The surface to be bound on this polyketide cyclase / dehydrase and lipid transport protein from Planctomycetaceae is mostly helical and rich in methionines and aromatic rings, with loops alongside. The chemical problem is to cover those greasy side chains without stranding the polar groups among them. The binder is a 72-residue minibinder that brings two helices to the site. All structures and binding outcomes here are computed estimates, which experiments would have to confirm.

Target sequence: MSAVTESVWIDAPQEEVFRKGSDLPHCEEWIEEIIRIELLTEGPVGTGTRWRETRMMFGKQSTEEMSITRFEPPQMYQAEAYNCGSQYITQIHFAAENGGTKVTSNFNCVPQTFFAKIMVCLTGWMMKGMLRKMLLKDMTDLKSAVEADAAS

Starting binder: NDDDGLDDEELEIILRIAFPYYILFRILLPDVKELLRKIENSGDEKAVATAKEMIDSLEFSIDFLKYFLENN

Structure prediction before any mutation:
């Protein structure tokens, strides 16, 4: 399956947007689709941070173990999960643009096993539209949260 | 056009494929579960892990296809 990419512009400085968007312990407070975050590591968020994230997925609750594999404040971070024979890689980039910040999320699924390759071939293309909507919803929630903080 | 990115013809094709896949995966899932049951104590850790992954993948796909068919 080819990568899925979405972008949103946020009327706030890059560092502020990055700080909010990388504040994993508190993301459940403003991402509507996240039900719960359970940290599995201690210390500040950075490379090696792991958590369980429970989301509404396909109308059901789904829990995935996630980890930060790259952390380059204030420009980007990368989260990864492994499930169903595939590696799932999400990169989130924060670029200063037009007096605000352009946030770009890139999602990629890399099947590792023969069966996962078959399943991605059969069903992956049907999922792309839904995945784009999910990425955009989360980034729109970030935009709303950051812009509301700035107004207060 | 509501920015969903699908026209009626594309949606019809997707729905015609999604339903047979849903049925196929619903039929396959119990067979893979029975396979796991037969081999789980065999000592073949790789085969057991493969069967569990197939089950997880089938369940995920069934959930997605059911949701997709119900909302389209």
């Amino acid at each position: 399956m080819s990568a899925v990419t979405e972008s949103v512009w946020i009327d706030a400085p890059q560092e502020e947007v990055f700080r909010k968007g990388s504040d994993l312990p508190h993301c459940e407070e403003w991402i509507e689709e996240i039900i719960r975050i359970e940290l599995l590591t201690e210390g500040p968020v950075g490379t090696g941070t792991r958590w369980r994230e429970t989301r509404m997925m396909f109308g059901k609750q789904s829990t995935e173990e996630m980890s930060i594999t790259r952390f380059e404040p204030p420009q980007m971070y990368q989260a990864e999960a492994y499930n169903c024979g595939s590696q799932y890689i999400t990169q989130i980039h924060f670029a200063a643009e037009n007096g605000g910040t352009k946030v770009t999320s890139n999602f990629n699924c890399v099947p590792q096993t023969f069966f996962a390759k078959i399943m991605v071939c059969l069903t992956g293309w049907m999922m792309k539209g839904m995945l784009r909507k999910m990425l955009l919803k989360d980034m729109t929630d970030l935009k709303s949260a950051v812009e509301a903080d700035a107004a207060s | 056009n509501d920015d969903d990115g699908l026209d009626d013809e594309e949606l019809e094709i997707i729905l015609r494929i999604a339903f047979p896949y849903y049925i196929l995966f619903r039929i396959l899932l119990p067979d893979v579960k029975e396979l796991l049951r037969k081999i789980e104590n065999s000592g073949d850790e790789k085969a057991v892990a493969t069967a569990k992954e197939m089950i997880d993948s089938l369940e995920f796909s069934i959930d997605f296809l059911k949701y997709f068919l119900e909302n389209n």

Each step makes one or more substitutions in the running best, which at first is the starting binder.

Step one changes Ile14 to Thr in the binder's first helix, where the isoleucine rests against the target's Trp125 and Met126. By the model, the result is more likely to bind, and it becomes the running best. Threonine keeps both partners, and the binder's Ile17 now reaches Met126 too, although its Phe25 leaves the target's Leu122. A smaller branched side chain may let the helix settle closer here.

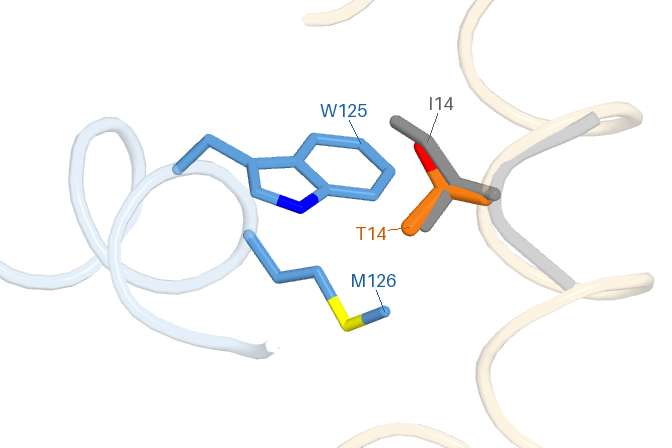
Ile14 to Thr beside Trp125 and Met126, with the old side chain gray, the new one orange and target residues blue. Throughout, dashed lines are the polar contacts of just the one model drawn; some don't hold up in repeat predictions, and the text doesn't count them.

Step two combines Tyr21 to Ser, Asp56 to Thr and Asp63 to Tyr. Tyr21 lies on the target's Leu122, Thr123 and Met126, Asp56 grazes its Cys84, and Asp63 forms a salt bridge with its Lys60. Predicted binding becomes far less likely. Thr56 meets Cys84, and Tyr63 lies against the target's Lys60 and Phe58, hydrogen bonding to the latter's backbone, but Ser21 holds no lasting contact. Either the vacated space or the lost charge pair could be responsible.

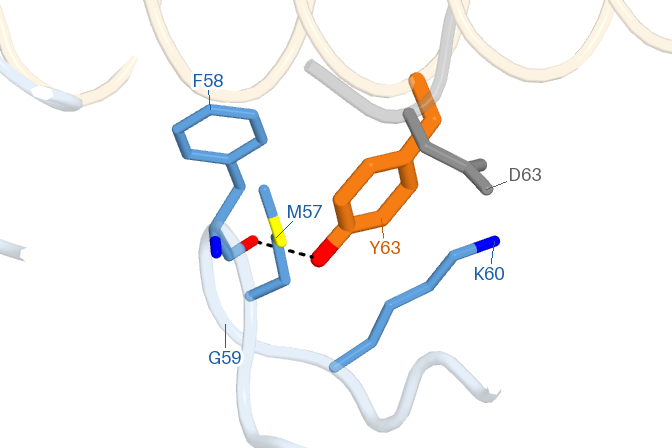
Asp63 to Tyr, with the target's Met57, Phe58, Gly59 and Lys60.

Step three takes Leu65 to Tyr in the second helix, where the leucine only brushes the target's Met126. The model rates this design far less likely to bind. The tyrosine hydrogen bonds to the target's Leu122 backbone and covers Thr123 and Met126, while the binder's Tyr21 and Phe25 both lose Thr123. The ring seems to win its place at its neighbors' expense.

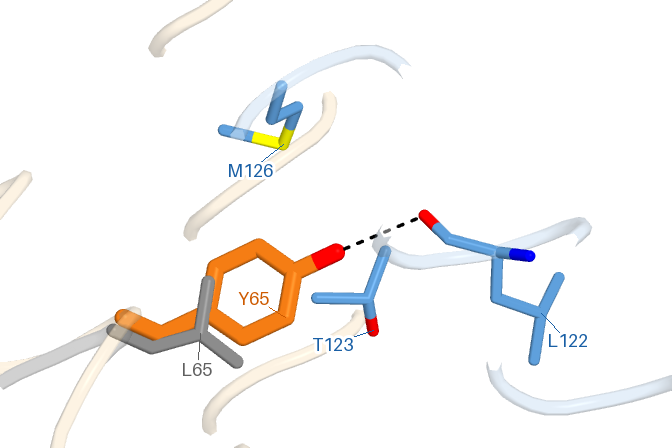
Leu65 to Tyr, with the target's Leu122, Thr123 and Met126.

Step four brings Asp2 to Asn, Phe25 to Gly and Glu53 to Gln. Asp2 skims the target's Lys133, Phe25 sits on Met119 and Thr123, and Glu53 lies along Cys84, Gly85 and Thr113, hydrogen bonding to that threonine. The modelled chance of binding falls steeply, and no reliable placement emerges. Glycine removes a hydrophobic ring and tends to loosen helices, while glutamine removes a charge, but their effects cannot be separated.

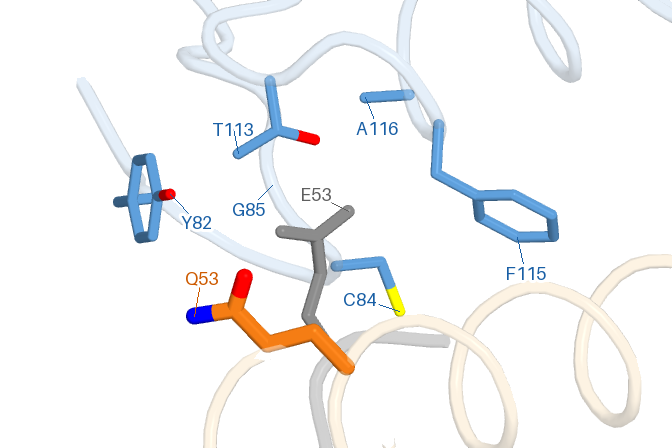
Glu53 to Gln, with target residues including Cys84, Gly85 and Thr113.

Step five changes Asp4 to Pro in the binder's N-terminal loop, which there brushes the target's Gly129, Met130, Arg132 and Lys133. The design is about as likely to bind as before, by the model, so the running best stands. Proline only grazes Arg132, suggesting that the aspartate's loose contacts contribute little.

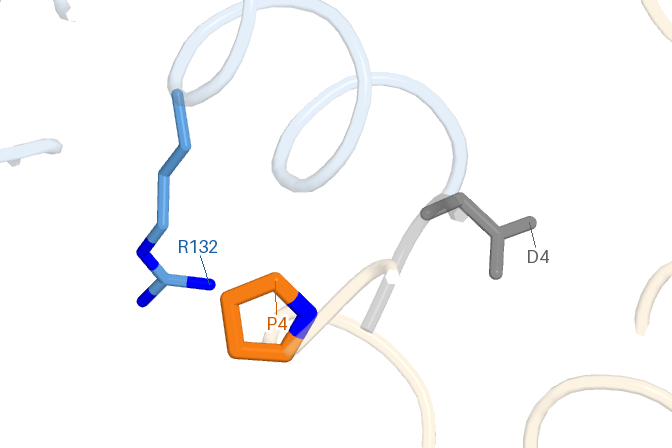
Asp4 to Pro near the target's Arg132, with the old binder laid onto the new pose.

Step six makes Asp3 to Leu, Ser57 to Thr and Ser61 to Phe. Asp3 has a backbone hydrogen bond to the target's Lys133, Ser57 bonds to the Cys84 backbone and touches Phe115, and Ser61 just reaches Met119 and Thr123. Together they make binding less likely in the model. Thr57 keeps its bond and adds Met119, and Phe61 covers Met119, Thr123 and Met127. However, Leu3 loses the Lys133 bond and the binder's Ile17 slips off Met126, which may outweigh the added packing.

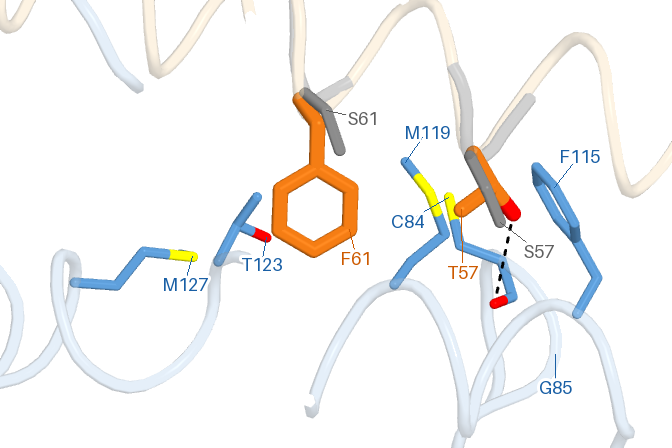
Ser57 to Thr and Ser61 to Phe, with target residues including Cys84, Phe115, Met119 and Thr123.

Step seven joins Ile17 to Val, Glu53 to Gln and Ser57 to Trp. Ile17 leans on the target's Trp125 and Met126, while the other two hydrogen bond to its Thr113 and Cys84 respectively. Binding is far less likely by the model, which cannot dock the binder with confidence. Tryptophan may be too bulky for the serine's niche, though the shorter valine or the neutral glutamine could also matter.

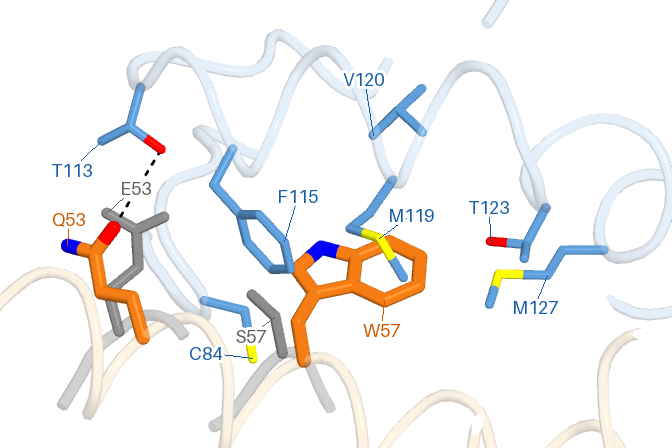
Ser57 to Trp and Glu53 to Gln, with target residues including Cys84, Thr113 and Phe115.

In step eight the substitutions are Asp56 to Ser, Ser57 to Pro and Phe64 to Leu. The first two sit by the target's Cys84, and Phe64 nestles among its Phe58, Met126, Met127 and Met130. This variant is predicted to be much less likely to bind, and its position is uncertain. Proline probably disturbs the second helix, and leucine would fill less of the methionine-lined hollow.

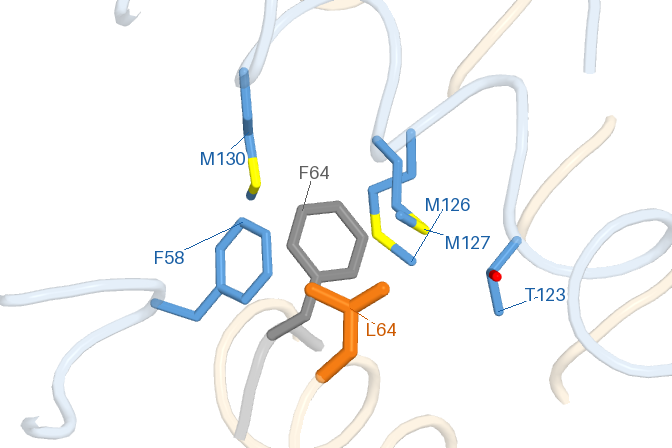
Phe64 to Leu, with the target's Phe58, Thr123, Met126, Met127 and Met130.

Step nine tries Phe25 to Gln, Glu53 to Ile and Ser57 to Leu, replacing the ring on the target's Met119 and the hydrogen-bonding partners of its Thr113 and Cys84. The computed likelihood of binding drops sharply, leaving no trustworthy complex to inspect. Plausibly the chemistry is backwards, with an amide facing methionine and hydrocarbon facing polar groups.

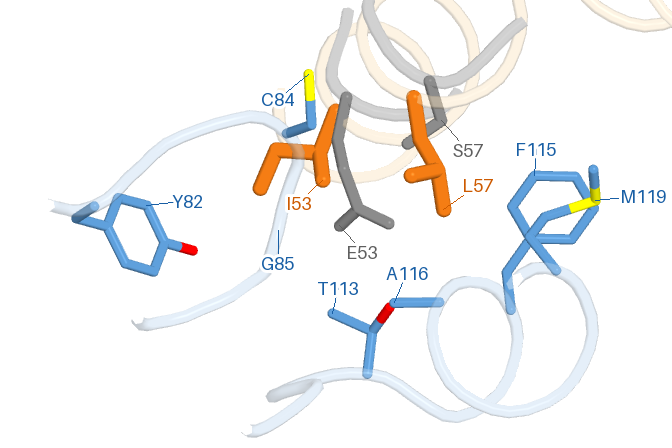
Ser57 to Leu and Glu53 to Ile, with target residues including Cys84, Gly85, Thr113 and Phe115.

Step ten consists of Ala18 to Arg, Glu53 to Asp and Asp56 to Val. Ala18 and Asp56 lightly touch the target's Met126 and Cys84 respectively, and Glu53 bonds to Thr113. The model finds binding far less likely. Val56 meets Cys84, but Asp53 loses Thr113, Arg18 finds no stable partner, and the binder shifts, taking its Thr14 and Ile17 off Trp125. Aspartate may be too short despite keeping the charge, and arginine may be unwelcome beside methionine.

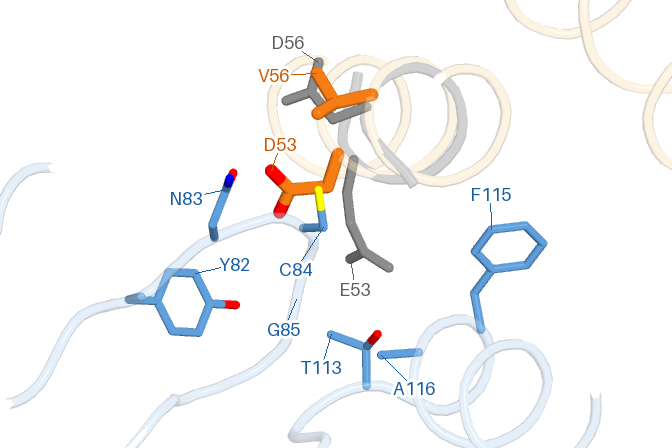
Glu53 to Asp and Asp56 to Val, with target residues including Tyr82, Cys84, Gly85 and Thr113.

Step eleven changes the binder's Leu58 to Tyr, where it rests on the target's Phe115. By the model, this is less likely to bind. Tyrosine keeps Phe115 and adds Met119, and the binder's Asp4 gains a salt bridge to Lys133, yet its Ile17 loses Met126. The larger ring may tilt the binder, though the contacts give no firm explanation.

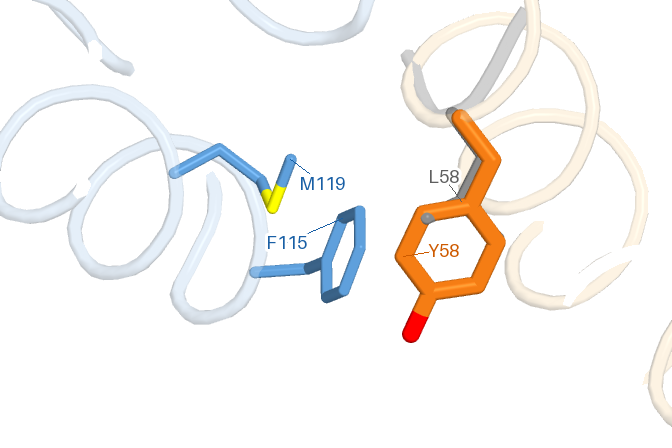
Leu58 to Tyr, with the target's Phe115 and Met119.

Step twelve is Asn1 to Ser, at a terminus with no persistent hold on the target. Predicted binding is essentially unchanged, and the running best stays. Serine makes no lasting contact either, as one might expect of a loose chain end.

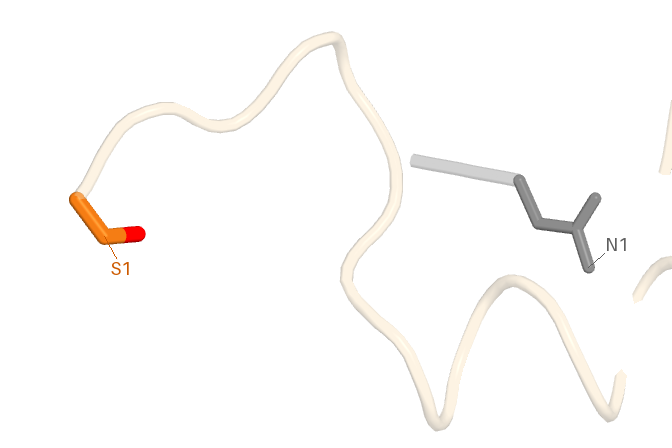
Asn1 to Ser, with the old binder laid onto the new pose and no target residue close enough to draw.

Step thirteen groups Asn1 to Ser, Asp4 to Pro and Tyr21 to Gln. Of the old residues, only Tyr21 is firmly engaged, on the target's Leu122, Thr123 and Met126. The model judges this design more likely to bind, and all three substitutions enter the running best. Gln21 lies against Leu122 and hydrogen bonds to its backbone and to Thr123, while the binder's Ala18 takes up Met126. Since the other two substitutions were neutral alone, glutamine probably deserves the credit, its amide satisfying polar groups that the ring merely covered.

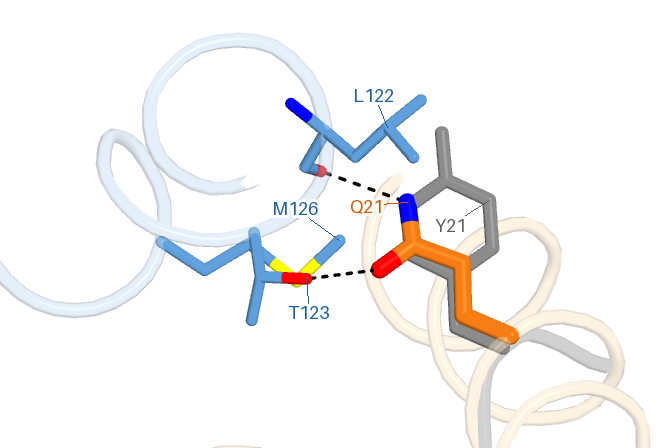
Tyr21 to Gln, with the target's Leu122, Thr123 and Met126.

Step fourteen applies Asp2 to Met, Ser57 to Thr and Ser61 to Tyr. Here Asp2 has no regular partner, Ser57 touches the target's Cys84 and Phe115, and Ser61 skims Met119 and Thr123. Binding becomes more likely, by the model, and this is the new running best. Thr57 bonds to the Cys84 backbone and adds Met119, Tyr61 spreads over Met119, Thr123 and Gly124, and Met2 only brushes Lys133. Better filling around Met119 is a plausible cause, but nothing is isolated, and the similar Thr57 and Phe61 pair lost ground in different company in step six.

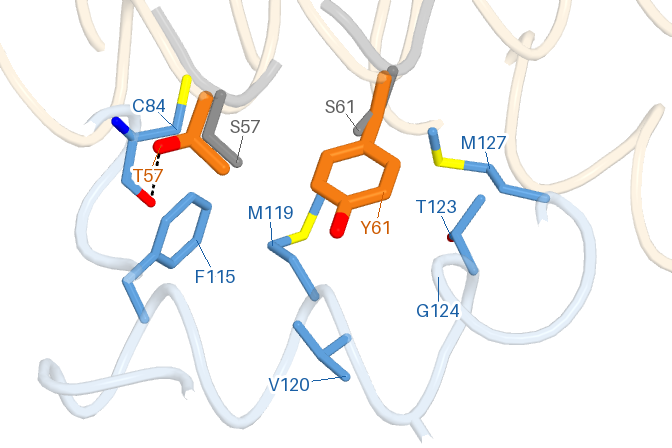
Ser57 to Thr and Ser61 to Tyr, with target residues including Cys84, Phe115, Met119, Thr123 and Gly124.

Step fifteen returns Gln21 to Tyr, replacing the amide bonded to the target's Leu122 backbone and Thr123. The modelled complex is far less likely to form. Tyrosine covers Leu122, Thr123 and Met126 without those bonds, while the binder's Ala18 loses Met126 and its Phe64 and Leu65 lose Thr123. This reversal isolates the value of glutamine, which probably lies in both its hydrogen bonding and its slimmer shape.

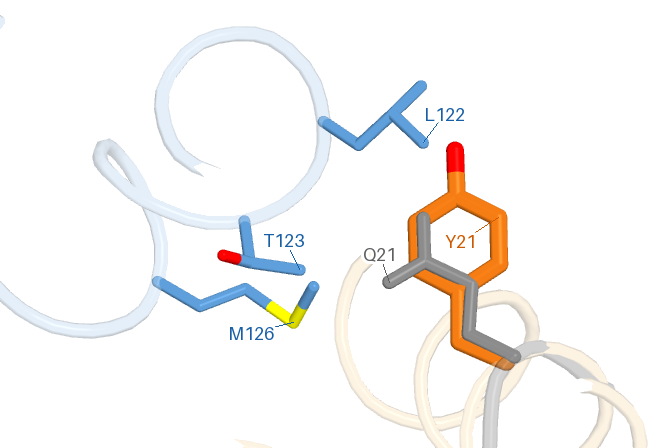
Gln21 to Tyr, with the target's Leu122, Thr123 and Met126.

Step sixteen revisits Leu65 to Tyr, with the leucine now resting on the target's Thr123. The design comes out less likely to bind in the model. Tyr65 hydrogen bonds to the Leu122 backbone and Thr123 and reaches Met126, but the binder's Thr14 and Ile17 come off Trp125. As in step three, the ring appears to displace useful contacts elsewhere.

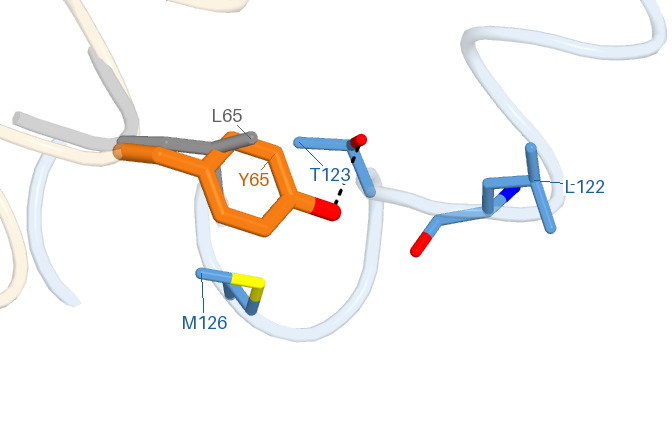
Leu65 to Tyr in the later design, with the target's Leu122, Thr123 and Met126.

Step seventeen shortens Glu70 to Asp, at a second-helix position with no sustained target contact. The model sees no real difference in the likelihood of binding, so Glu70 stays. Aspartate keeps the charge and likewise finds no partner.

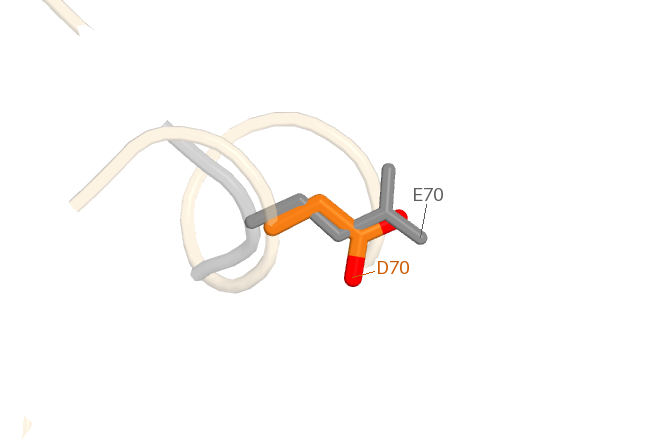
Glu70 to Asp, with no target residue close enough to draw.

Step eighteen reverts Pro4 to Asp, where the proline grazes the target's Gly129. Binding is predicted to be about equally likely, and the proline remains. Aspartate makes the same glancing contact, so this position again seems indifferent.

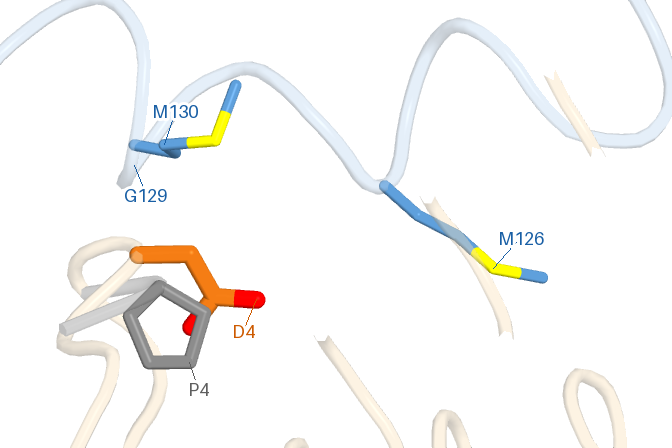
Pro4 to Asp, with the target's Met126, Gly129 and Met130.

The best design overall is that of step fourteen, carrying Ser1, Met2, Pro4, Thr14, Gln21, Thr57 and Tyr61. By the model it is far more likely to bind than the starting binder, and its interface is confidently predicted.

Final binder: SMDPGLDDEELEITLRIAFPQYILFRILLPDVKELLRKIENSGDEKAVATAKEMIDTLEFYIDFLKYFLENN

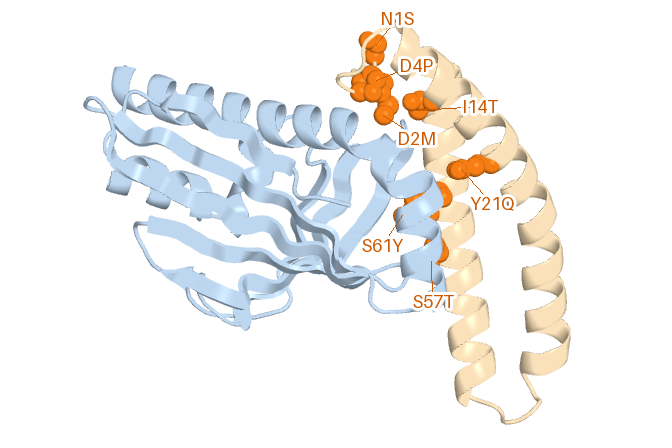
The whole final complex, with the target pale blue, the binder pale orange and side chains that differ from the start as orange spheres.

For this target, the predictions favor close hydrophobic packing with a few well-placed polar groups. On the binder's first helix, the clearest preferences are a small threonine at 14, against the target's Trp125 and Met126, and a glutamine at 21, long enough to bond to the Leu122 backbone and Thr123. Ile17, Ala18 and Phe25 supply the surrounding nonpolar contact.

On the second helix, they favor Glu53 reaching the target's Thr113, a small hydroxyl side chain at 57 by Cys84, and Met54 and Leu58 on Phe115, with room for tyrosine at 61 over Met119. The binder's Phe60, Phe64 and Tyr67 gather around the target's Phe58 and nearby methionines, and Asp63 pairs with its Lys60. Support for many of these rests on grouped substitutions or on contacts alone, whereas binder positions 1, 4 and 70 tolerated the single changes tried.

The predictions argue against tyrosine at binder positions 21, 58 and 65 and, less certainly, against bulk or proline at 57 and replacing Phe25 or Glu53. Added contacts seem to help only when the rest of the interface stays seated.